# Mutating a minibinder against the CRISPR protein Csm2

A tyrosine stands out on one helical face of Csm2, a bacterial CRISPR system Cms protein, amid small nonpolar residues, a methionine, lysines and arginines. A 72-residue minibinder is modelled against this face. All structures and binding effects here are a prediction model's plausible guesses, and none has been measured.

Target sequence: MVNYFYDDEDKQKIKVTLLEGKAKTWAKSFLDKTNTGKEKPLSSTQLRKFHFEVKNLEEGLKNKLKPDVEFARVRPLLKMIKSKAAYSCRTPGKDRKIPESFKKYIDEMIDNVHDYSDFKAFALCFEAVVGYFYGEGGK

Starting binder: MSVEEFFEKQLKRVEEKSGIPRSEIRDFLMRIFMDMLEDSGDEEDPMEFMDENMDEFLDILIELREAEEELQ

Here is the predicted structure of the unmutated complex.
């Protein structure tokens, strides 16, 4: 848990693989078309919607004197993001709004955010994933 | 189930367990409902999903209130 986003206990060194290789792998999985038409790849509209929510939470903390303390307000809102992903993924087949891979990404990342340092790392990782998504041809 | 019946059911359920004012619960649930309805593609409303996951939404609301009290 302490080590999901960081290479060290003091949370000073974000795992570079989360910003590079793994971020690219996640982005590719959102665009995967090998499911034989069982679901649509992630749309840029849905990606931006979830990314915007994370960015808004991040910006809200940057304006605070003690963002470590203010993170208590953000934690339940992260759980709400997981719930929105679950809802968007509930319909089976081609009517599903987001692919299972994206729901899995949201769940995995948010489940590992325990404090403000983790949230900062998550926000950076998500930004990297967004970049690779468009680099891999996401629309 | 009508939207009004859904909200009344959830308000009774949550109010009894939490002591949170009904208006606060209603505002919270309405925001969730509207956000999810926007995402649904208009094929079905989110009431069934929200009903099935209401304990999770209550836990979220309680945590938000606790955070606000600590930061005041």
């Amino acid at each position: 848990m302490v080590n999901y986003f960081y290479d060290d206990e003091d949370k000073q060194k974000i795992k570079v693989t989360l910003l590079e290789g793994k971020a690219k792998t996640w982005a590719k999985s959102f665009l995967d078309k090998t499911n034989t038409g069982k679901e649509k790849p992630l749309s840029s509209t849905q990606l931006r919607k979830f990314h915007f929510e994370v960015k808004n939470l991040e910006e809200g903390l940057k304006n605070k004197l003690k963002p470590d303390v203010e993170f208590a307000r953000v934690r339940p809102l992260l759980k709400m993001i997981k719930s929105k992903a679950a809802y968007s993924c509930r319909t089976p087949g081609k009517d599903r709004k987001i692919p299972e891979s994206f729901k899995k990404y949201i769940d995995e990342m948010i489940d590992n955010v325990h404090d403000y340092s983790d949230f900062k790392a998550f926000a950076l990782c998500f930004e990297a994933v967004v970049g690779y998504f468009y680099g891999e041809g996401g629309k | 189930m009508s939207v009004e019946e859904f909200f009344e059911k959830q308000l009774k359920r949550v109010e009894e367990k939490s002591g949170i004012p009904r208006s606060e619960i209603r505002d919270f649930l309405m925001r969730i409902f509207m956000d999810m309805l926007e995402d649904s593609g208009d094929e079905e409303d989110p009431m069934e999903f929200m009903d099935e996951n209401m304990d999770e939404f209550l836990d979220i609301l309680i945590e938000l209130r606790e955070a606000e009290e600590e930061l005041q």

The binder's second and third helices cover the target's Tyr87, Met80 and Pro76, while its acidic side chains pair with nearby basic ones. Each step mutates the template, meaning the best design so far, and is judged against it.

## 1. M36F and E43Y

Binder Met36, in helix 2, rests on target Tyr87, while Glu43, in helix 3, only grazes target Asp95. Where M36F and E43Y are made, predicted affinity is preserved, and the template stays. Phe36 touches target Lys84 as well as Tyr87, but Tyr43 finds no lasting partner and binder Phe28 leaves target Met80.

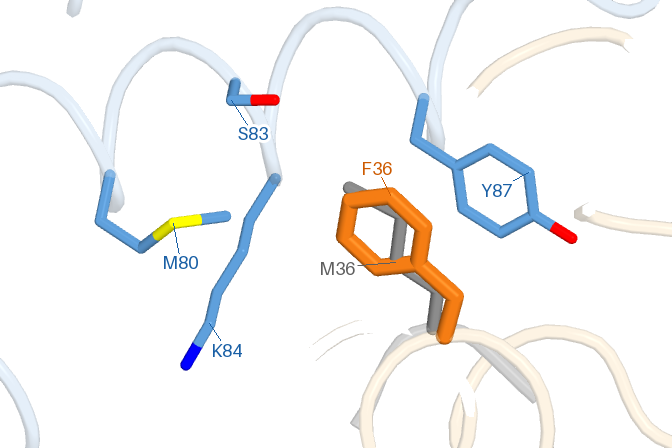
M36F beside target Lys84 and Tyr87, with the old side chain gray, the new one orange and target residues blue. These views use one predicted model apiece and draw its polar contacts as dashes; a bond that most other predictions lack is treated as absent in the text.

## 2. D35Y

Binder Asp35, in helix 2, forms a salt bridge with target Lys84. D35Y is computed to bind about as well as the template and is not kept. Tyr35 lies against target Glu53, Met80 and Lys84, with a backbone hydrogen bond to the lysine. This packing may compensate for the lost charge pair.

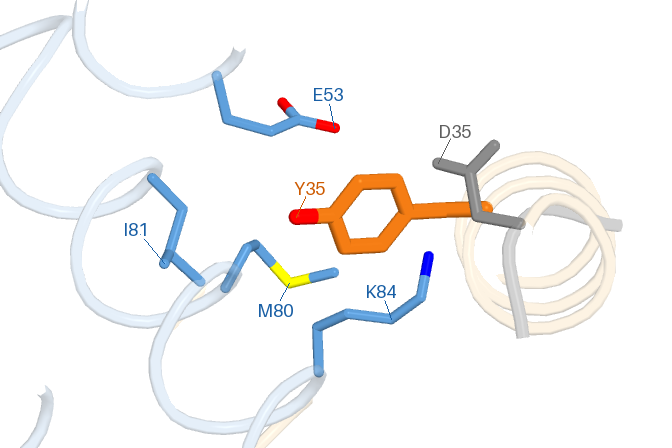
D35Y with target Glu53, Met80 and Lys84.

## 3. D35N and F57N

Binder Asp35 pairs with target Lys84, and Phe57, in helix 3, covers target Met80 and Ser83. D35N with F57N presumably makes the binder far inferior to the template. The model cannot place it reliably. Losing a charge and a central ring together may be too much, though their shares cannot be separated.

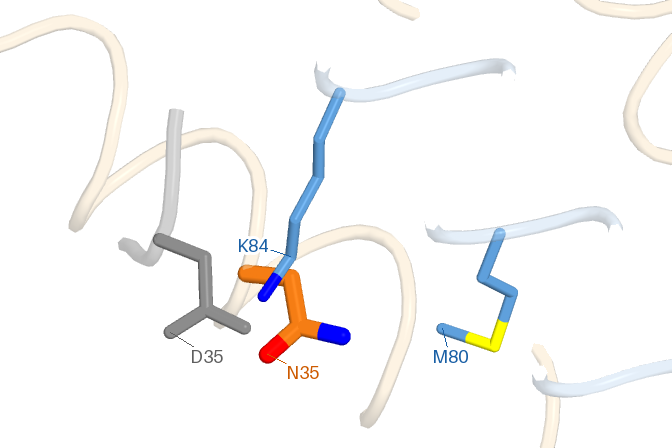
D35N with target Met80 and Lys84.

## 4. D39I

Binder Asp39, in helix 2, forms a salt bridge with target Lys49. With D39I, the complex is predicted to be more stable, and this design becomes the template. Ile39 nestles against target Lys84, Tyr87 and Ser88. Burying the tyrosine ring and the lysine's hydrocarbon stem is probably worth more than an exposed ion pair.

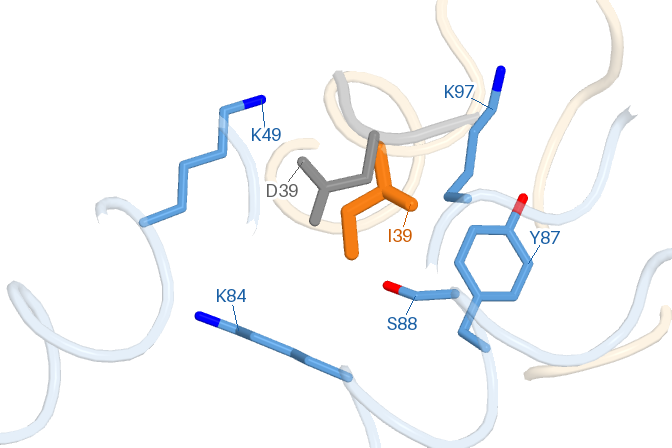
D39I with target Lys49, Lys84, Tyr87 and Ser88.

## 5. A67Q

Binder Ala67, in helix 3, sits against target Ala72. Where A67Q is made, predicted affinity falls steeply, and the mutation is dropped. No dependable bound arrangement emerges. Two facing alanines let helices approach closely, so a long polar side chain probably has no room.

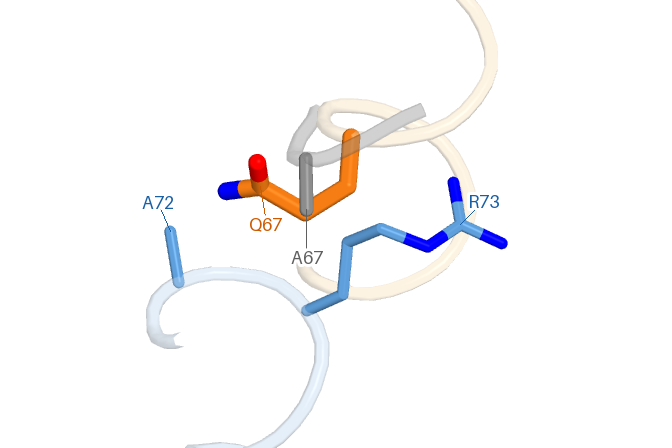
A67Q with target Ala72 and Arg73.

## 6. I39S and S40R

Binder Ile39 covers target Lys84, Tyr87 and Ser88, and neighbouring Ser40 touches and hydrogen-bonds to Tyr87. Against the template, I39S with S40R is modelled as much weaker. Ser39 merely brushes target Lys49, while Arg40 stays on Tyr87 but hydrogen-bonds to target Thr91 instead. Lost nonpolar cover is a likely cause, although adding positive charge near a basic surface may also hurt.

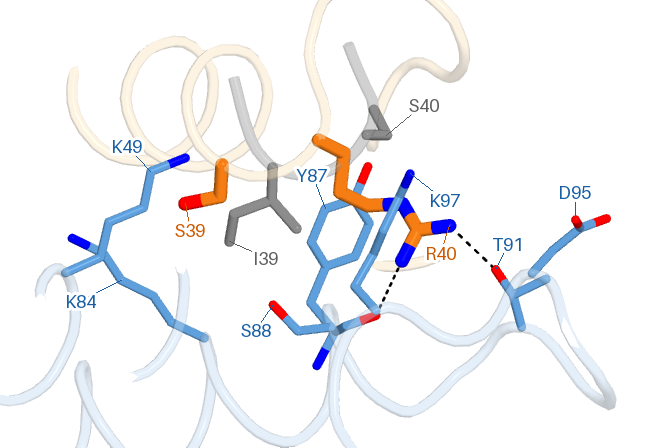
I39S and S40R with target Lys84, Tyr87, Ser88 and Thr91.

## 7. D35S and F49W

Binder Asp35 pairs with target Lys84, and Phe49, in helix 3, lies on target Ala86 and Tyr87. D35S with F49W presumably leaves the binder inferior to the template. Ser35 offers Lys84 only a hydrogen bond, and Trp49 extends to target Arg90. Binder Ser40 loses its hydrogen bond to Tyr87, and Glu68 its salt bridge to target Arg73. The larger ring may shift the binder, but neither mutation is isolated.

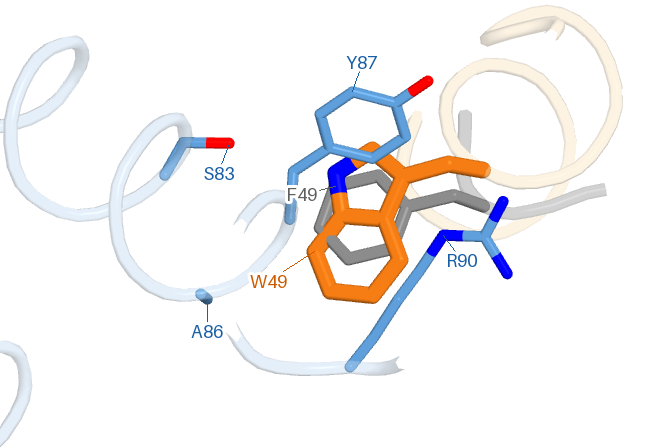
F49W with target Ala86, Tyr87 and Arg90.

## 8. M36L and F57Y

Binder Met36 now touches target Ser83 and Tyr87, and Phe57 covers target Met80 and Ser83. With M36L and F57Y, the complex is expected to be more stable, and both enter the template. Leu36 contacts target Lys84 and Tyr87. Tyr57 retains the ring's packing and adds a hydrogen bond to Ser83. That bond is a plausible source of the gain, but the leucine may contribute too.

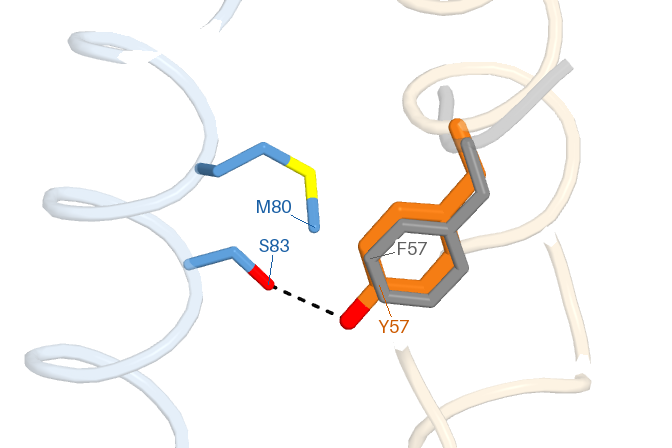
F57Y with target Met80 and Ser83.

## 9. F49M

Binder Phe49 rests on target Ala86 and Tyr87. Where F49M is made, computed affinity drops sharply, so phenylalanine stays. The model finds no convincing way to dock the mutant. Methionine is also hydrophobic, which suggests that this spot needs the flat, rigid shape of a ring.

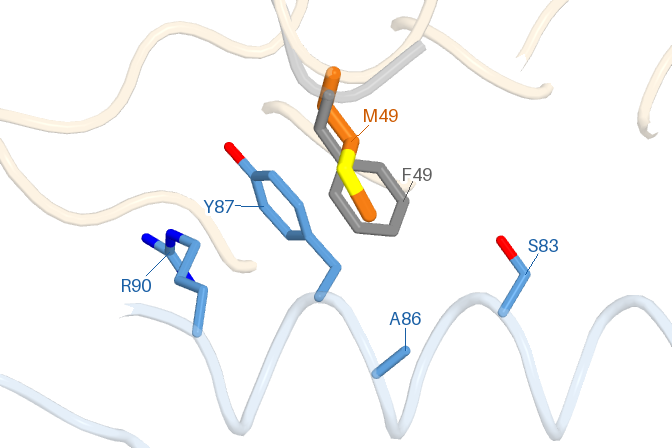
F49M with target Ala86, Tyr87 and Arg90.

## 10. E68D

Binder Glu68, near the end of helix 3, forms a salt bridge with target Arg73. E68D and the template are predicted to be equivalent, and glutamate is retained. Asp68 makes the same bridge, probably because the flexible arginine can meet an acid of either length.

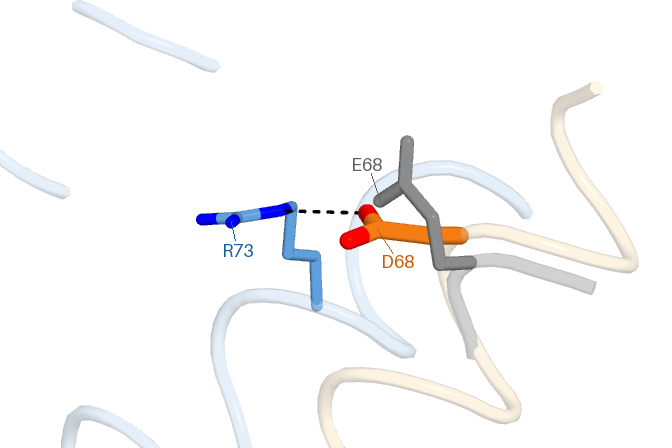
E68D with target Arg73.

## 11. P46G

Binder Pro46, early in helix 3, leans on target Tyr87. For binding, P46G presumably makes the design superior to the template, which it replaces. The Gly46 backbone hydrogen-bonds to Tyr87, binder Asp45 gains packing and a hydrogen bond there, and Ser40 regains packing on the ring. Removing proline frees a backbone NH and probably lets this segment close around the tyrosine, outweighing lost salt bridges to target Arg75 and Arg90.

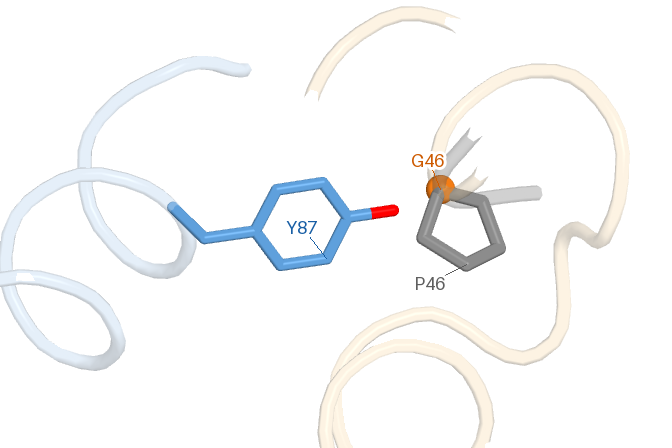
P46G with target Tyr87.

## 12. L71Q

Binder Leu71, the penultimate residue, touches target Val69, Glu70 and Arg73. With L71Q, the modelled complex is about as stable as before, and the template stands. Gln71 still reaches Val69 and Arg73. This edge position is probably exposed enough to accept a polar tip.

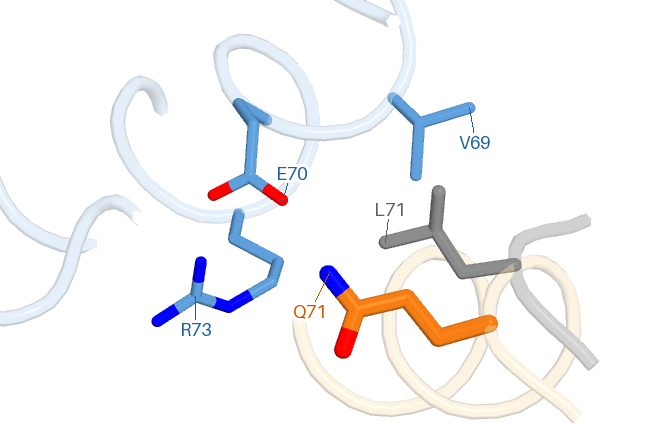
L71Q with target Val69, Glu70 and Arg73.

## 13. E48D and E63I

In helix 3, binder Glu48 pairs with target Arg90, while Glu63 pairs with target Lys79 and touches Pro76. Where E48D and E63I are made, predicted affinity slips, and both are discarded. The shorter Asp48 hardly reaches Arg90, and Ile63 keeps only the Pro76 contact. The lost salt bridges likely explain the decline, in unknown proportions.

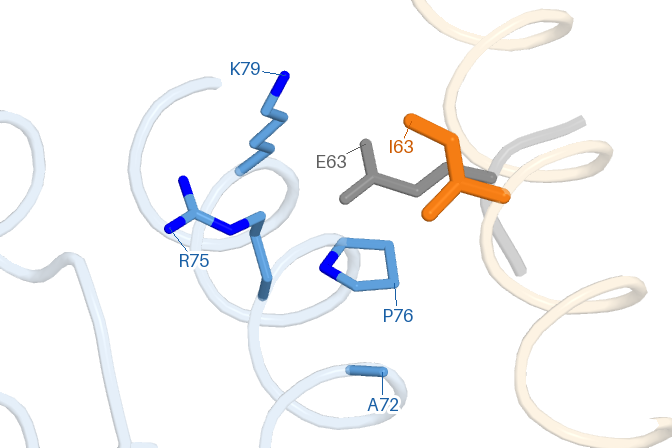
E63I with target Pro76 and Lys79.

## 14. Y57K and L71I

Binder Tyr57 covers target Met80 and Ser83, hydrogen-bonding to the serine, and Leu71 touches target Val69, Glu70 and Arg73. Against the template, Y57K with L71I is computed to bind more weakly. Lys57 keeps the hydrogen bond without the packing, and Ile71 loses Val69. A positive charge near the target's lysines may be unwelcome, though the isoleucine could share the blame.

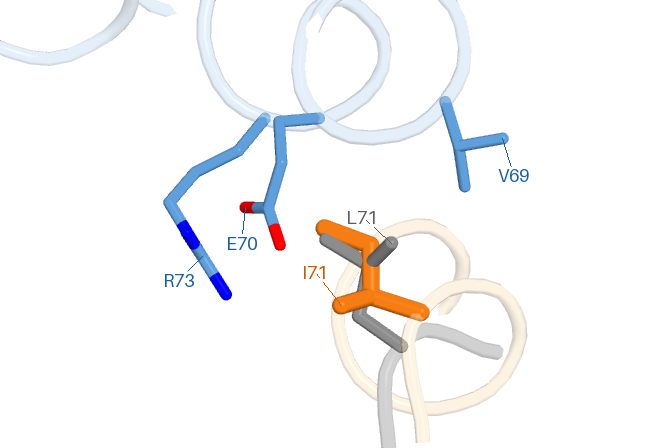
L71I with target Val69, Glu70 and Arg73.

## 15. Y57H

Binder Tyr57 again starts on target Met80 and Ser83. Y57H presumably leaves binding on par with the template and is not adopted. His57 also keeps the hydrogen bond to Ser83 without the packing. That packing therefore seems dispensable while the bond remains, so its loss alone is unlikely to explain step 14.

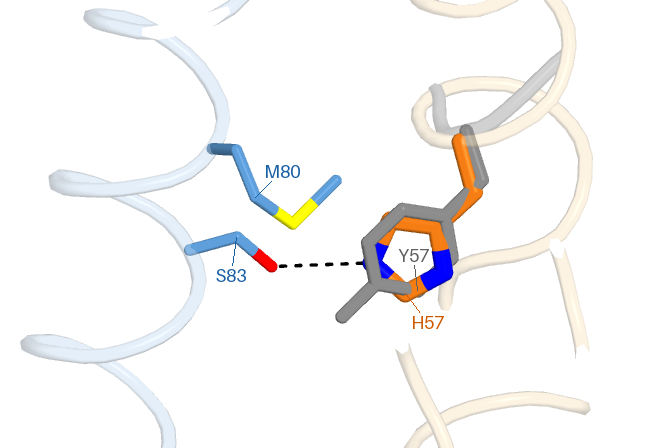
Y57H with target Met80 and Ser83.

## 16. D45N

Binder Asp45, early in helix 3, touches and hydrogen-bonds to target Tyr87 and pairs with target Arg90. With D45N, the complex is expected to be as stable as before, and aspartate stays. Asn45 still lies on Tyr87 but hydrogen-bonds to Arg90 instead. The charge may be expendable because binder Glu48 and Glu52 also engage that arginine.

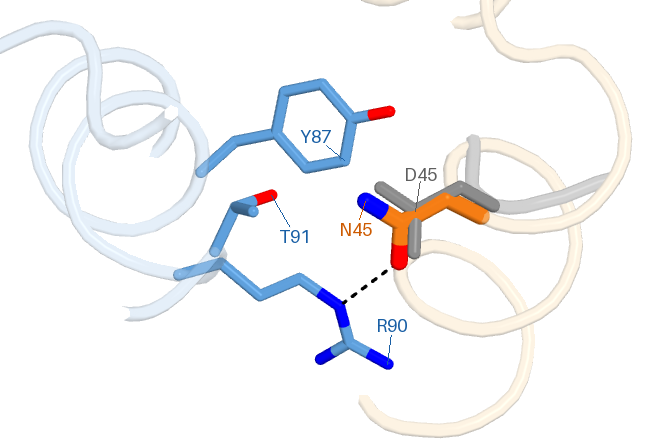
D45N with target Tyr87 and Arg90.

## 17. I39M and E48N

Binder Ile39 covers target Lys84, Tyr87 and Ser88, and Glu48 pairs with target Arg90. Where I39M and E48N are made, modelled affinity declines, and neither is kept. Met39 loses Ser88 but gains a backbone hydrogen bond to target Lys97. Asn48 has no stable partner, and binder Phe49 and Glu52 also release Arg90. Loosening around the arginine may be the cost, although a poorer fit at position 39 is also possible.

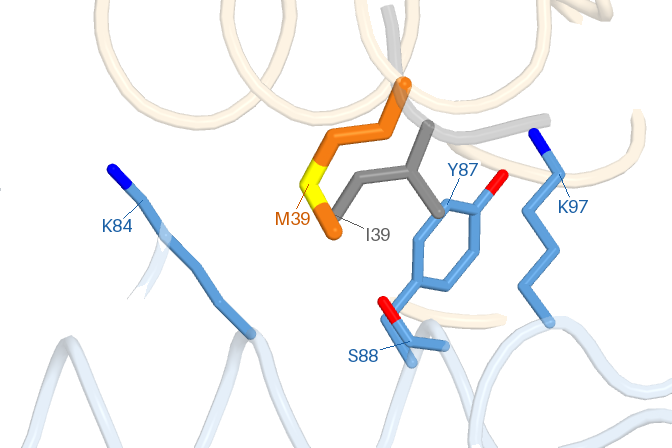
I39M with target Lys84, Tyr87, Ser88 and Lys97.

## 18. F49M

In the current template, binder Phe49 touches target Ala86, Tyr87 and Arg90. Compared with it, F49M is predicted to be far weaker, as in step 9. This time a complex is modelled, in which Met49 reaches only Tyr87 and binder Asp45 and Gly46 lose their hold on that residue. The phenyl ring appears to brace the whole arrangement around the tyrosine.

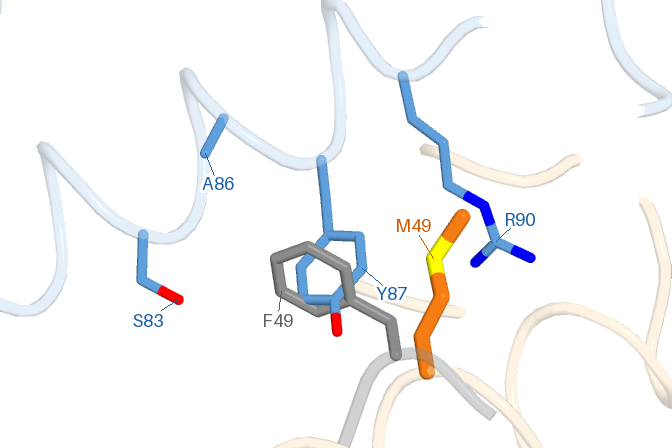
F49M with target Ala86, Tyr87 and Arg90.

## 19. I39V and L64K

Binder Ile39 covers target Lys84, Tyr87 and Ser88, while Leu64, in helix 3, lies on target Pro76 and Leu77. I39V with L64K presumably makes binding inferior to the template's. Val39 no longer reaches Lys84, and Lys64 loses Leu77. Both give up nonpolar contact, and the lysine adds charge near a basic surface, so either could be responsible.

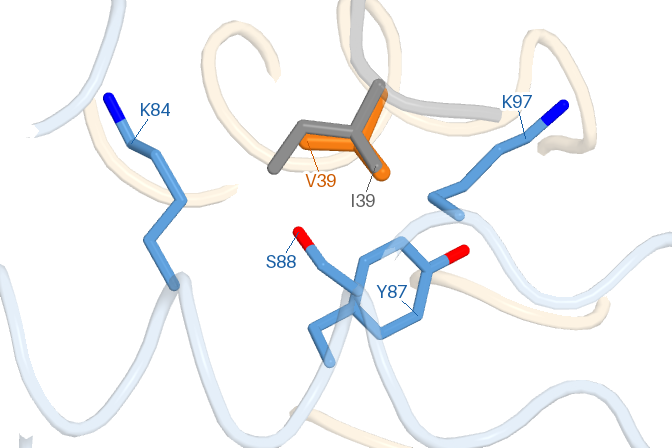
I39V with target Lys84, Tyr87 and Ser88.

## The resulting design

The best design comes from step 11 and carries M36L, D39I, P46G and F57Y. It is predicted to bind far better than the starting binder, with a confidently modelled interface.

Final binder: MSVEEFFEKQLKRVEEKSGIPRSEIRDFLMRIFMDLLEISGDEEDGMEFMDENMDEYLDILIELREAEEELQ

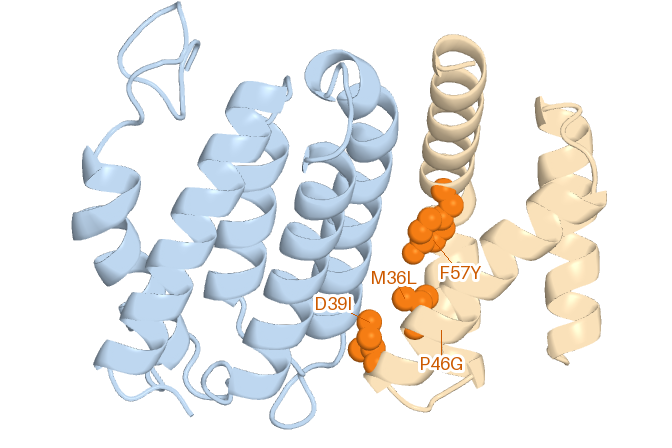
The final complex, with the target pale blue, the binder pale orange and side chains that differ from the start as orange spheres.

## What the target wants

The predictions favor a binder that encloses target Tyr87. That means isoleucine at binder position 39, phenylalanine at 49, a nonpolar residue at 36, and glycine at 46, whose backbone can hydrogen-bond to the tyrosine. Position 57 appears to suit a ring that hydrogen-bonds to target Ser83, either tyrosine or histidine.

Farther along, the modelled interface uses hydrophobic binder residues 32, 60 and 64 over target Met80, Pro76 and Leu77, although 32 and 60 are never varied. Binder Phe28 often leaves Met80 without a predicted penalty. Position 67 seems to need a small side chain opposite target Ala72.

At the basic rim, the predictions lean toward glutamate at binder positions 48 and 63, on evidence from paired mutations, and accept either acid at 68. They tolerate tyrosine at 35, asparagine at 45 and glutamine at 71. They most clearly disfavor methionine at 49 and glutamine at 67. Every design that adds lysine or arginine, or replaces Ile39, also fares worse in the model, though always with a second mutation present.